Engineer: The site on ParE, a plasmid stabilization system protein from Coprobacillaceae, mixes greasy side chains with charged and polar ones across helix and loop. How does a nanobody cover the former while leaving the latter their hydrogen bonds?

The target is: MNLNYKVVYTDSAIDDLNSILSYLSGYGNPNILTYFKKEIDNKLEIIKNFPQSYRVIFRQHGYDYRKIIVRNYIFVYYIDEIKNELVIFRIFHELEDYQNKLSDSKSEV

The starting nanobody is: QVQLQESGGGLVQAGGSLRLSCAASGSFRSIKGVGWYRQAPGKQRELVAHSVEGGPTNYADSVKGRFTISRDNAKNTVYLQMNSLKPEDTAVYYCNALLTTYDGNYKSYWGQGTQVTVSS

A model of the two together, with the target as the first chain:
């Protein structure tokens, strides 16, 4: 009945997320981490229910790559319809040159 | 406790119109997103239309130009205006809503469905 996408992070996206969480924990306010995680979960609920809500930023390897913004961070994702997965591909700070960094990540596949 | 209730389905002649309603009731802060899905006998459930607050409205290609999704926030009600109906539109239509709870979480809810039958 529901669109039942399982959320999966790539190894690179796990590294990205851990770096961000480590950085945010340095502020010493645990509410920062709690709010950040809640905003991620809410944006993921949007995508799981309405997977075409955000425009495609590029296409590669048969996937449409899209982005969402959570606070100052860009989450790049795609939907794998065969595996029924919402795949978080990379996470960047909004001021990074993420298009150049995405080219490097694609070569790591 | 949150409930979504569809209404406005029924039997209509080809070329006719129907307006489906989906009323959201219970304890929630606001409606973040809405969608209509349909399931014909022997087929998988398919997207008809959806809209997220602050985002685009999307329609299935088979209904573009004929169907319009809308909402009345004061009544917590979502609508699907269906014009120029075809026998191929015959299905059970389901409302889906993404609601903001009072603790600020988004949660998805589904209605029970309403039958639309389009006769040739």
């Amino acid at each position: 009945m529901n669109l039942n996408y399982k959320v999966v992070y790539t190894d690179s996206a796990i590294d990205d997320l851990n770096s961000i969480l480590s950085y945010l924990s340095g502020y010493g306010n645990p509410n920062i981490l709690t709010y950040f995680k809640k905003e991620i979960d809410n944006k993921l609920e949007i995508i799981k229910n309405f997977p075409q809500s955000y425009r495609v930023i590029f296409r590669q390897h048969g996937y449409d790559y899209r982005k969402i913004i959570v606070r100052n961070y860009i989450f790049v994702y795609y939907i794998d319809e065969i595996k029924n997965e919402l795949v978080i591909f990379r996470i960047f700070h909004e001021l990074e040159d993420y298009q150049n960094k995405l080219s490097d990540s694609k070569s790591e596949v | 406790q949150v409930q979504l209730q569809e209404s406005g389905g029924g039997l209509v002649q080809a070329g006719g119109s129907l307006r489906l309603s989906c009323a959201a009731s219970g304890s929630f802060r606001s409606i973040k997103g809405v969608g209509w899905y349909r399931q014909a006998p022997g087929k998988q459930r398919e997207l008809v239309a959806h809209s997220v607050e602050g985002g685009p409205t999307n329609y299935a290609d088979s209904v573009k130009g004929r169907f319009t999704i809308s909402r009345d926030n004061a009544k917590n009600t979502v609508y699907l205006q269906m014009n120029s109906l075809k026998p191929e539109d015959t299905a059970v239509y389901y409302c889906n809503a993404l609601l903001t709870t009072y603790d600020g979480n988004y949660k998805s809810y589904w209605g029970q469905g309403t039958q639309v039958t389009v006769s040739s």

Analyst: Every structure and binding outcome here is a prediction from modeled complexes, not a measurement. Each candidate adds binder mutations to the best design so far, the reference, and is compared with it.

Engineer: What do V52A and N105E do?

Analyst: The candidate ranks worse. In CDR2, V52 rests against target I46 and F50. Alanine keeps F50, meets target Y54 and makes a backbone hydrogen bond to target S53, but loses I46, which may be the cost. Binder position 105 stays peripheral.

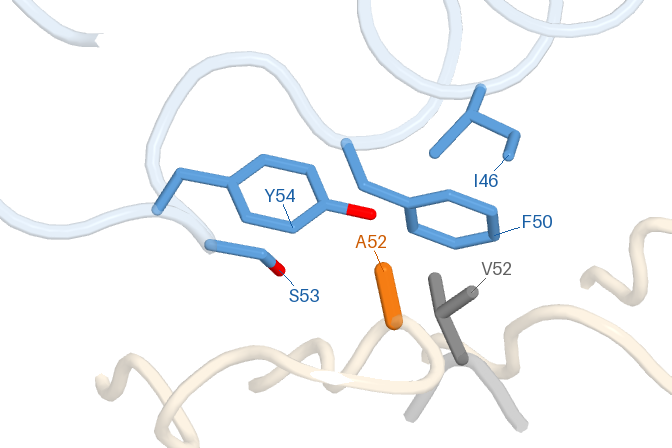
V52A is shown with the old side chain gray, the new one orange, and target I46, F50, S53 and Y54 blue. Throughout, dashed lines are the polar contacts of just the one model drawn; some don't hold up in repeat predictions, and the text doesn't count them.

Engineer: And L98V with N105T, in CDR3?

Analyst: Predicted affinity rises, and this becomes the reference. Valine keeps leucine's contacts with target I46 and F50 and trades E45 for N49. Binder N96 now engages target N49 and F50, and the backbone of binder S108 bonds to target E45. The shorter side chain may let its neighbors settle closer. T105 hardly meets the target, though neither mutation is isolated.

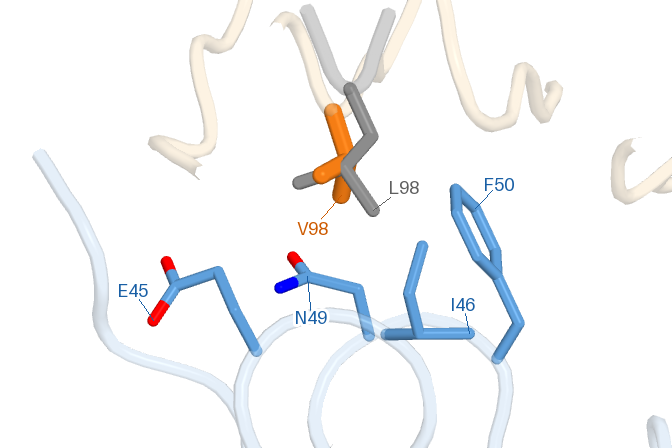
L98V is shown with target E45, I46, N49 and F50.

Engineer: How about G33S, N58Y and Y106L?

Analyst: The predicted effect is strongly negative. S33 in CDR1 only grazes the target, Y58 in CDR2 settles against target S53, and L106 in CDR3 keeps tyrosine's partners. Despite new contacts elsewhere, binder V52 loses target I46 and F50, and binder V98 loses target N49. That disturbed packing may matter, but no single mutation can be blamed.

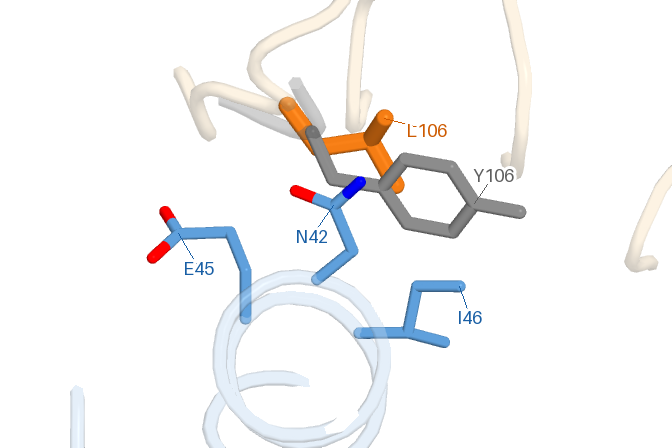
Y106L is shown with target N42, E45 and I46.

Engineer: What about Y106S alone?

Analyst: It is expected to be a weaker binder. Serine keeps the backbone hydrogen bond to target N42 but cannot reach E45 and I46, which tyrosine covers. Binder N96 and S108 also lose hydrogen bonds. The broad ring probably helps seat CDR3 along the helix.

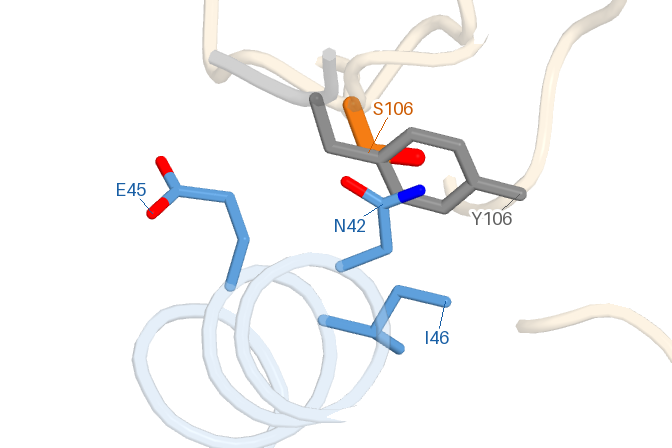
Y106S is shown with target N42, E45 and I46.

Engineer: And G35T, in CDR1?

Analyst: It ranks far worse. Glycine just brushes target F50, and with threonine the binder cannot be placed reliably. There may be no room for a branched side chain, but no contacts are available to confirm that.

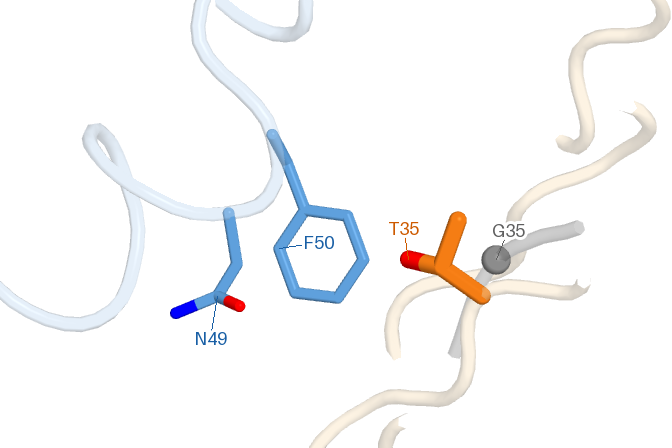
G35T is shown with target N49 and F50.

Engineer: What does G33A do?

Analyst: The ranking is essentially unchanged, so glycine stays. The added methyl reaches target F50, as does binder L47, while binder V98 loses it. This looks like an exchange of packing without net gain.

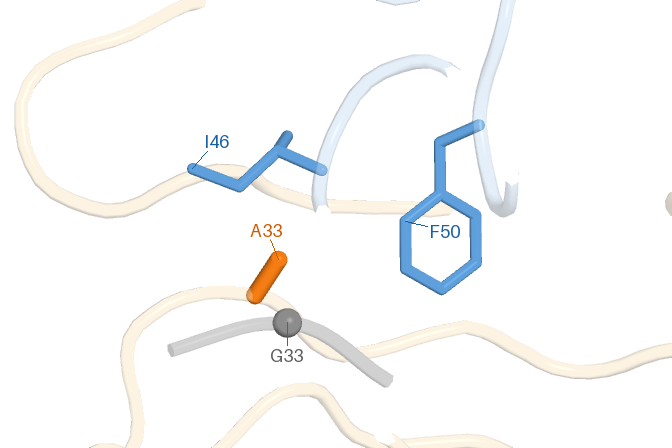
G33A is shown with target I46 and F50.

Engineer: How do H50L and V98W fare?

Analyst: Predicted affinity falls sharply. In the reference, binder H50 in CDR2 lies against target F50, Q52 and S53, and binder V98 against target I46, N49 and F50. The candidate has no dependable pose. Tryptophan may be too bulky, or histidine's polar ring may be missed.

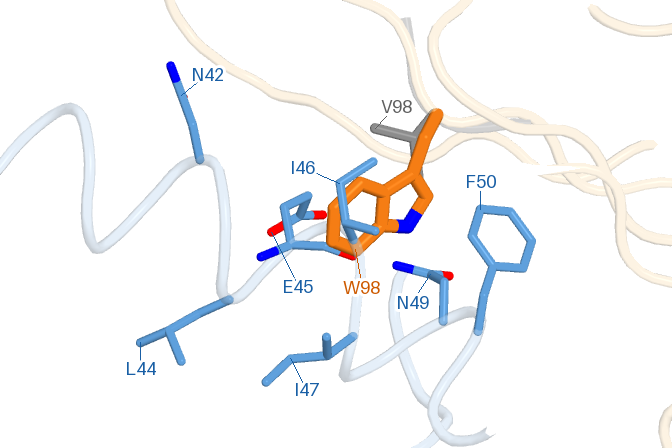
V98W is laid onto the reference pose near target E45, I46, N49 and F50.

Engineer: And V34A with D103S?

Analyst: The predicted effect is neutral, and neither is kept. Position 34 in CDR1 only skims target F50 either way. In CDR3, position 103 bonds to target K38 through the backbone, which serine supplies just as aspartate does.

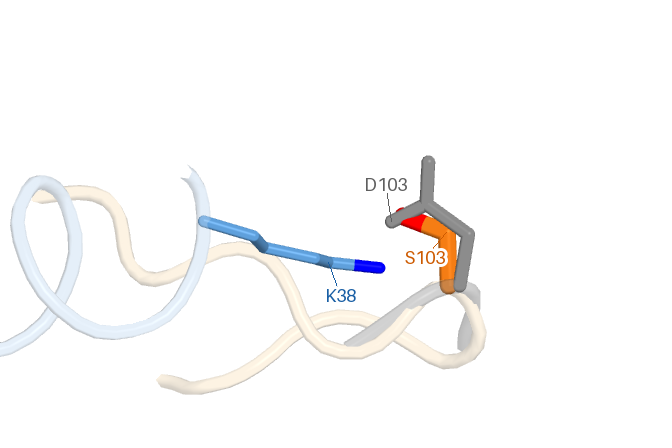
D103S is shown with target K38.

Engineer: What about D103N with S108K?

Analyst: This pair ranks worse. N103 retains the backbone bond to target K38. Further along CDR3, S108 hydrogen-bonds to target E45 and N49, whereas lysine merely leans on N49. Those lost bonds are the likelier cause: a positive charge near a glutamate does not guarantee a salt bridge.

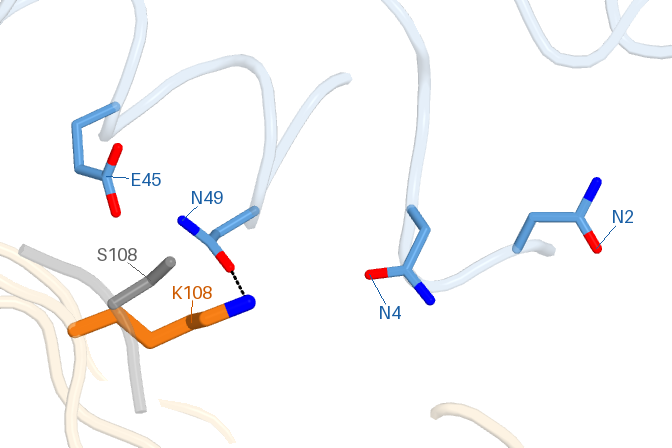
S108K is shown with target N2, N4, E45 and N49.

Engineer: What happens with G33L and V52L?

Analyst: Predicted affinity falls. L33 reaches target I46, N49 and F50, where glycine had little contact, while L52 keeps target I46 and F50 but drops S53. The pose shifts, and although new contacts form, binder N96 and V98 come away from target F50. The added bulk seems to displace existing packing.

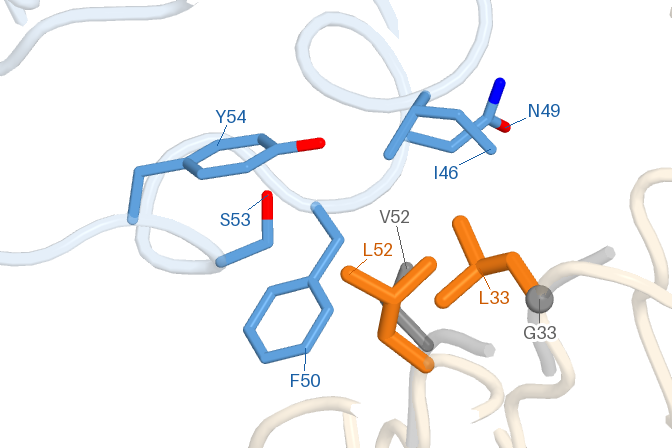
V52L and G33L are shown with target I46, N49, F50, S53 and Y54.

Engineer: And V98I by itself?

Analyst: The predicted effect is negative. Isoleucine keeps valine's partners and adds target E45, but binder S108 loses hydrogen bonding to that glutamate. Even one extra carbon may crowd this polar edge, consistent with the earlier result for leucine.

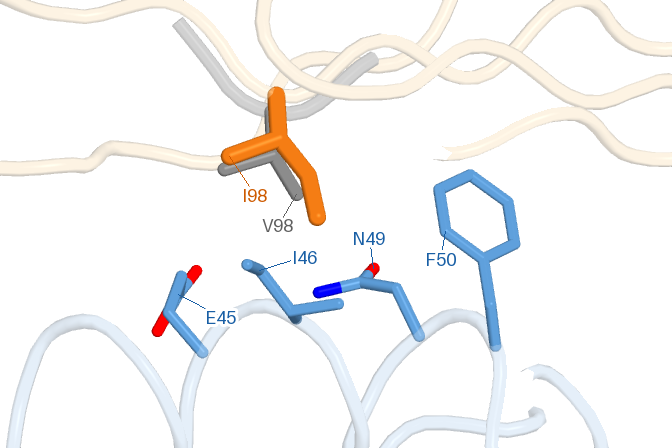
V98I is shown with target E45, I46, N49 and F50.

Engineer: How about V98K, T105G and S108A?

Analyst: That is expected to be a much weaker binder. No trustworthy pose emerges, so the reasons are conjecture. Lysine puts charge beside target I46 and F50, alanine removes the hydroxyl serving target E45 and N49, and glycine at the peripheral position 105 may loosen CDR3.

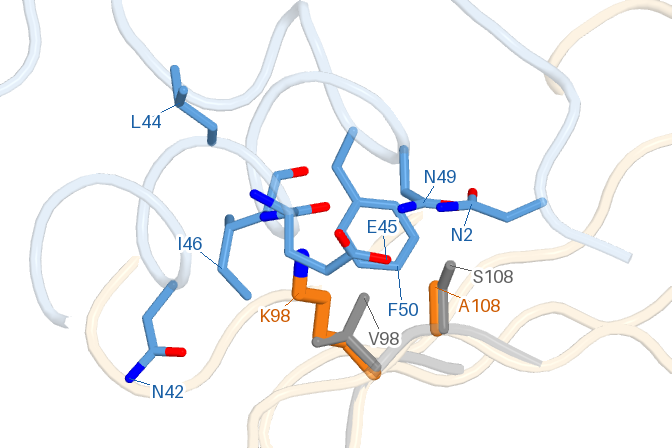
V98K and S108A are laid onto the reference pose near target E45, I46, N49 and F50.

Engineer: What does P56I do in CDR2?

Analyst: It ranks better and becomes the reference. Proline scarcely reaches target S53, while isoleucine sits against it and forms a backbone-to-backbone hydrogen bond. Binder N58 gains a bond to target Q52, though binder S108 loses one to target E45. Replacing proline frees an amide and relaxes the backbone, which may help the loops pair.

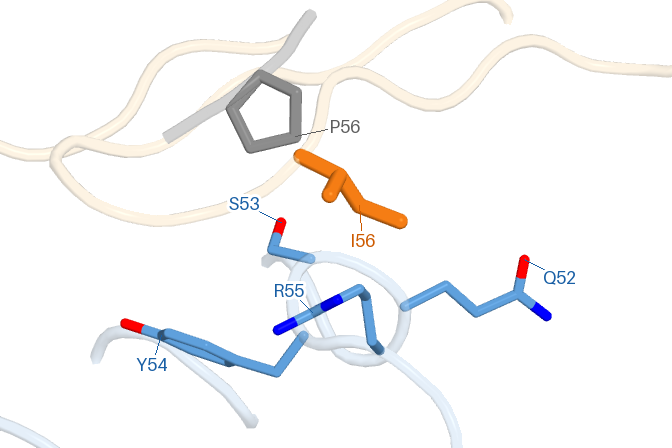
P56I is shown with target Q52, S53, Y54 and R55.

Engineer: And G55L, N96T and S108T?

Analyst: The predicted effect is positive, and all three enter the reference. In CDR2, L55 covers target S53 and Y54, which glycine only grazed, while binder I56 gives up its hold on S53. T96 keeps asparagine's contact with target F50. T108 retains serine's bonds, adds a side-chain bond to target E45 and nestles against N49. Both leucine's reach and threonine's fit could contribute, but their shares are unresolved.

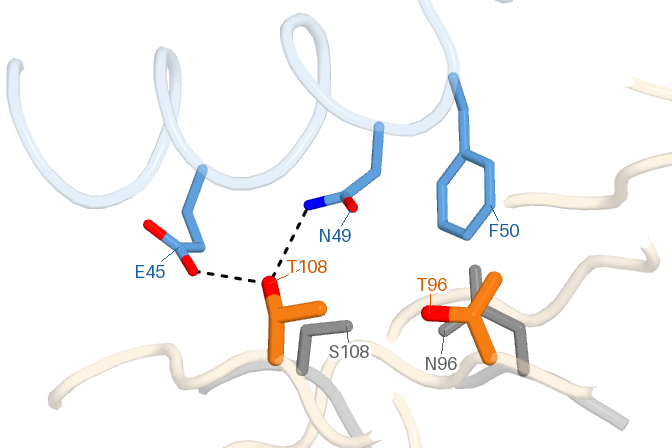
S108T and N96T are shown with target E45, N49 and F50.

Engineer: What about I56P with D103G?

Analyst: Predicted affinity holds about level, so the reference stands. Position 56 now has little contact with target S53 as either residue, perhaps because binder L55 has taken over. G103 still makes the backbone bond to target K38.

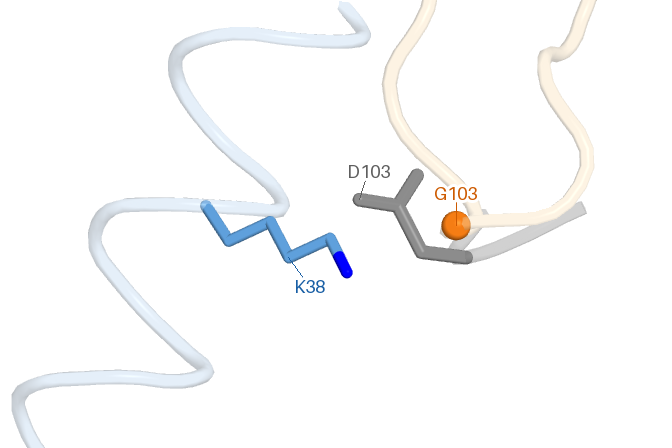
D103G is shown with target K38.

Engineer: How do V52Y, L55W and G104E fare?

Analyst: The candidate ranks far worse. Y52 keeps target I46, meets S53 and bonds to Y54, but abandons F50. W55 has no stable contact where leucine covered target S53 and Y54, and binder H50 loses S53 too. In CDR3, E104 preserves glycine's backbone bond to target N42, so the oversized CDR2 rings are the likelier trouble.

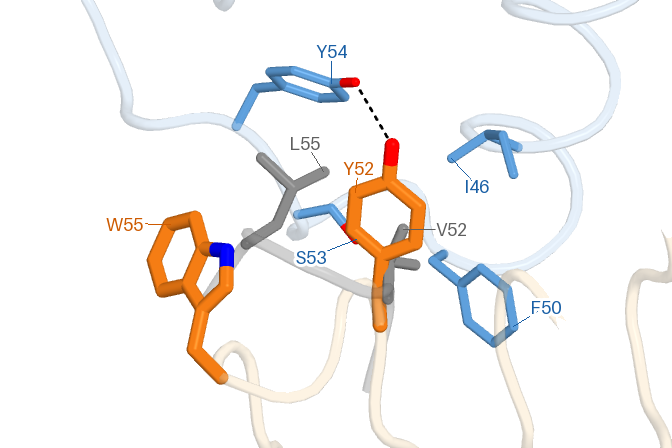
V52Y and L55W are shown with target I46, F50, S53 and Y54.

Engineer: Which design is best overall?

Analyst: The one carrying G55L, P56I, N96T, L98V, N105T and S108T. It ranks far better than the start, and its interface is predicted with confidence.

Its sequence is: QVQLQESGGGLVQAGGSLRLSCAASGSFRSIKGVGWYRQAPGKQRELVAHSVEGLITNYADSVKGRFTISRDNAKNTVYLQMNSLKPEDTAVYYCTAVLTTYDGTYKTYWGQGTQVTVSS

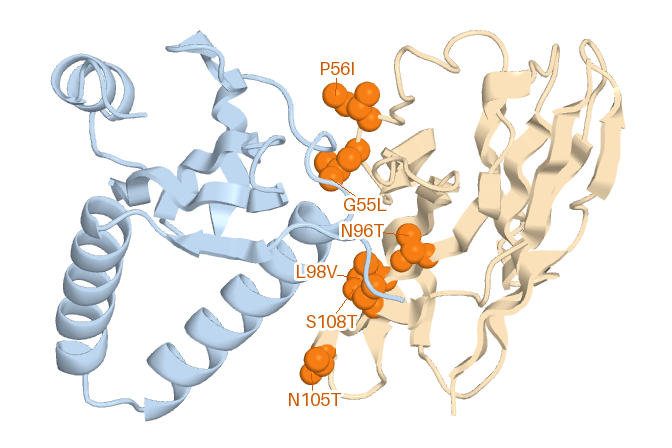
The final complex shows the target in pale blue and the binder in pale orange, with side chains that differ from the start as orange spheres.

Engineer: So what does this target want from a binder?

Analyst: The predictions favor compact hydrophobic residues around target I46 and F50, namely valines at binder positions 52 and 98, flanked by binder H50 and T96. Along the helix, they favor a broad ring at binder 106 and a small hydroxyl side chain at 108 for target E45 and N49. At target S53 and Y54, an aliphatic residue from binder 55 or 56 appears useful.

Binder 103 and 104 hold target K38 and N42 through the backbone, and 103 tolerates serine or glycine. Framework Y37, R45, Y94 and W110 cover the target's N-terminal stretch, though no candidate varies them.

The predictions argue against threonine at binder 35, serine at 106 and even isoleucine at 98. Less directly, from combined mutations, they discourage resizing 52, putting a large ring or a charge at 98, and removing the hydroxyl at 108. Extra bulk near target F50 tends to displace contacts already there.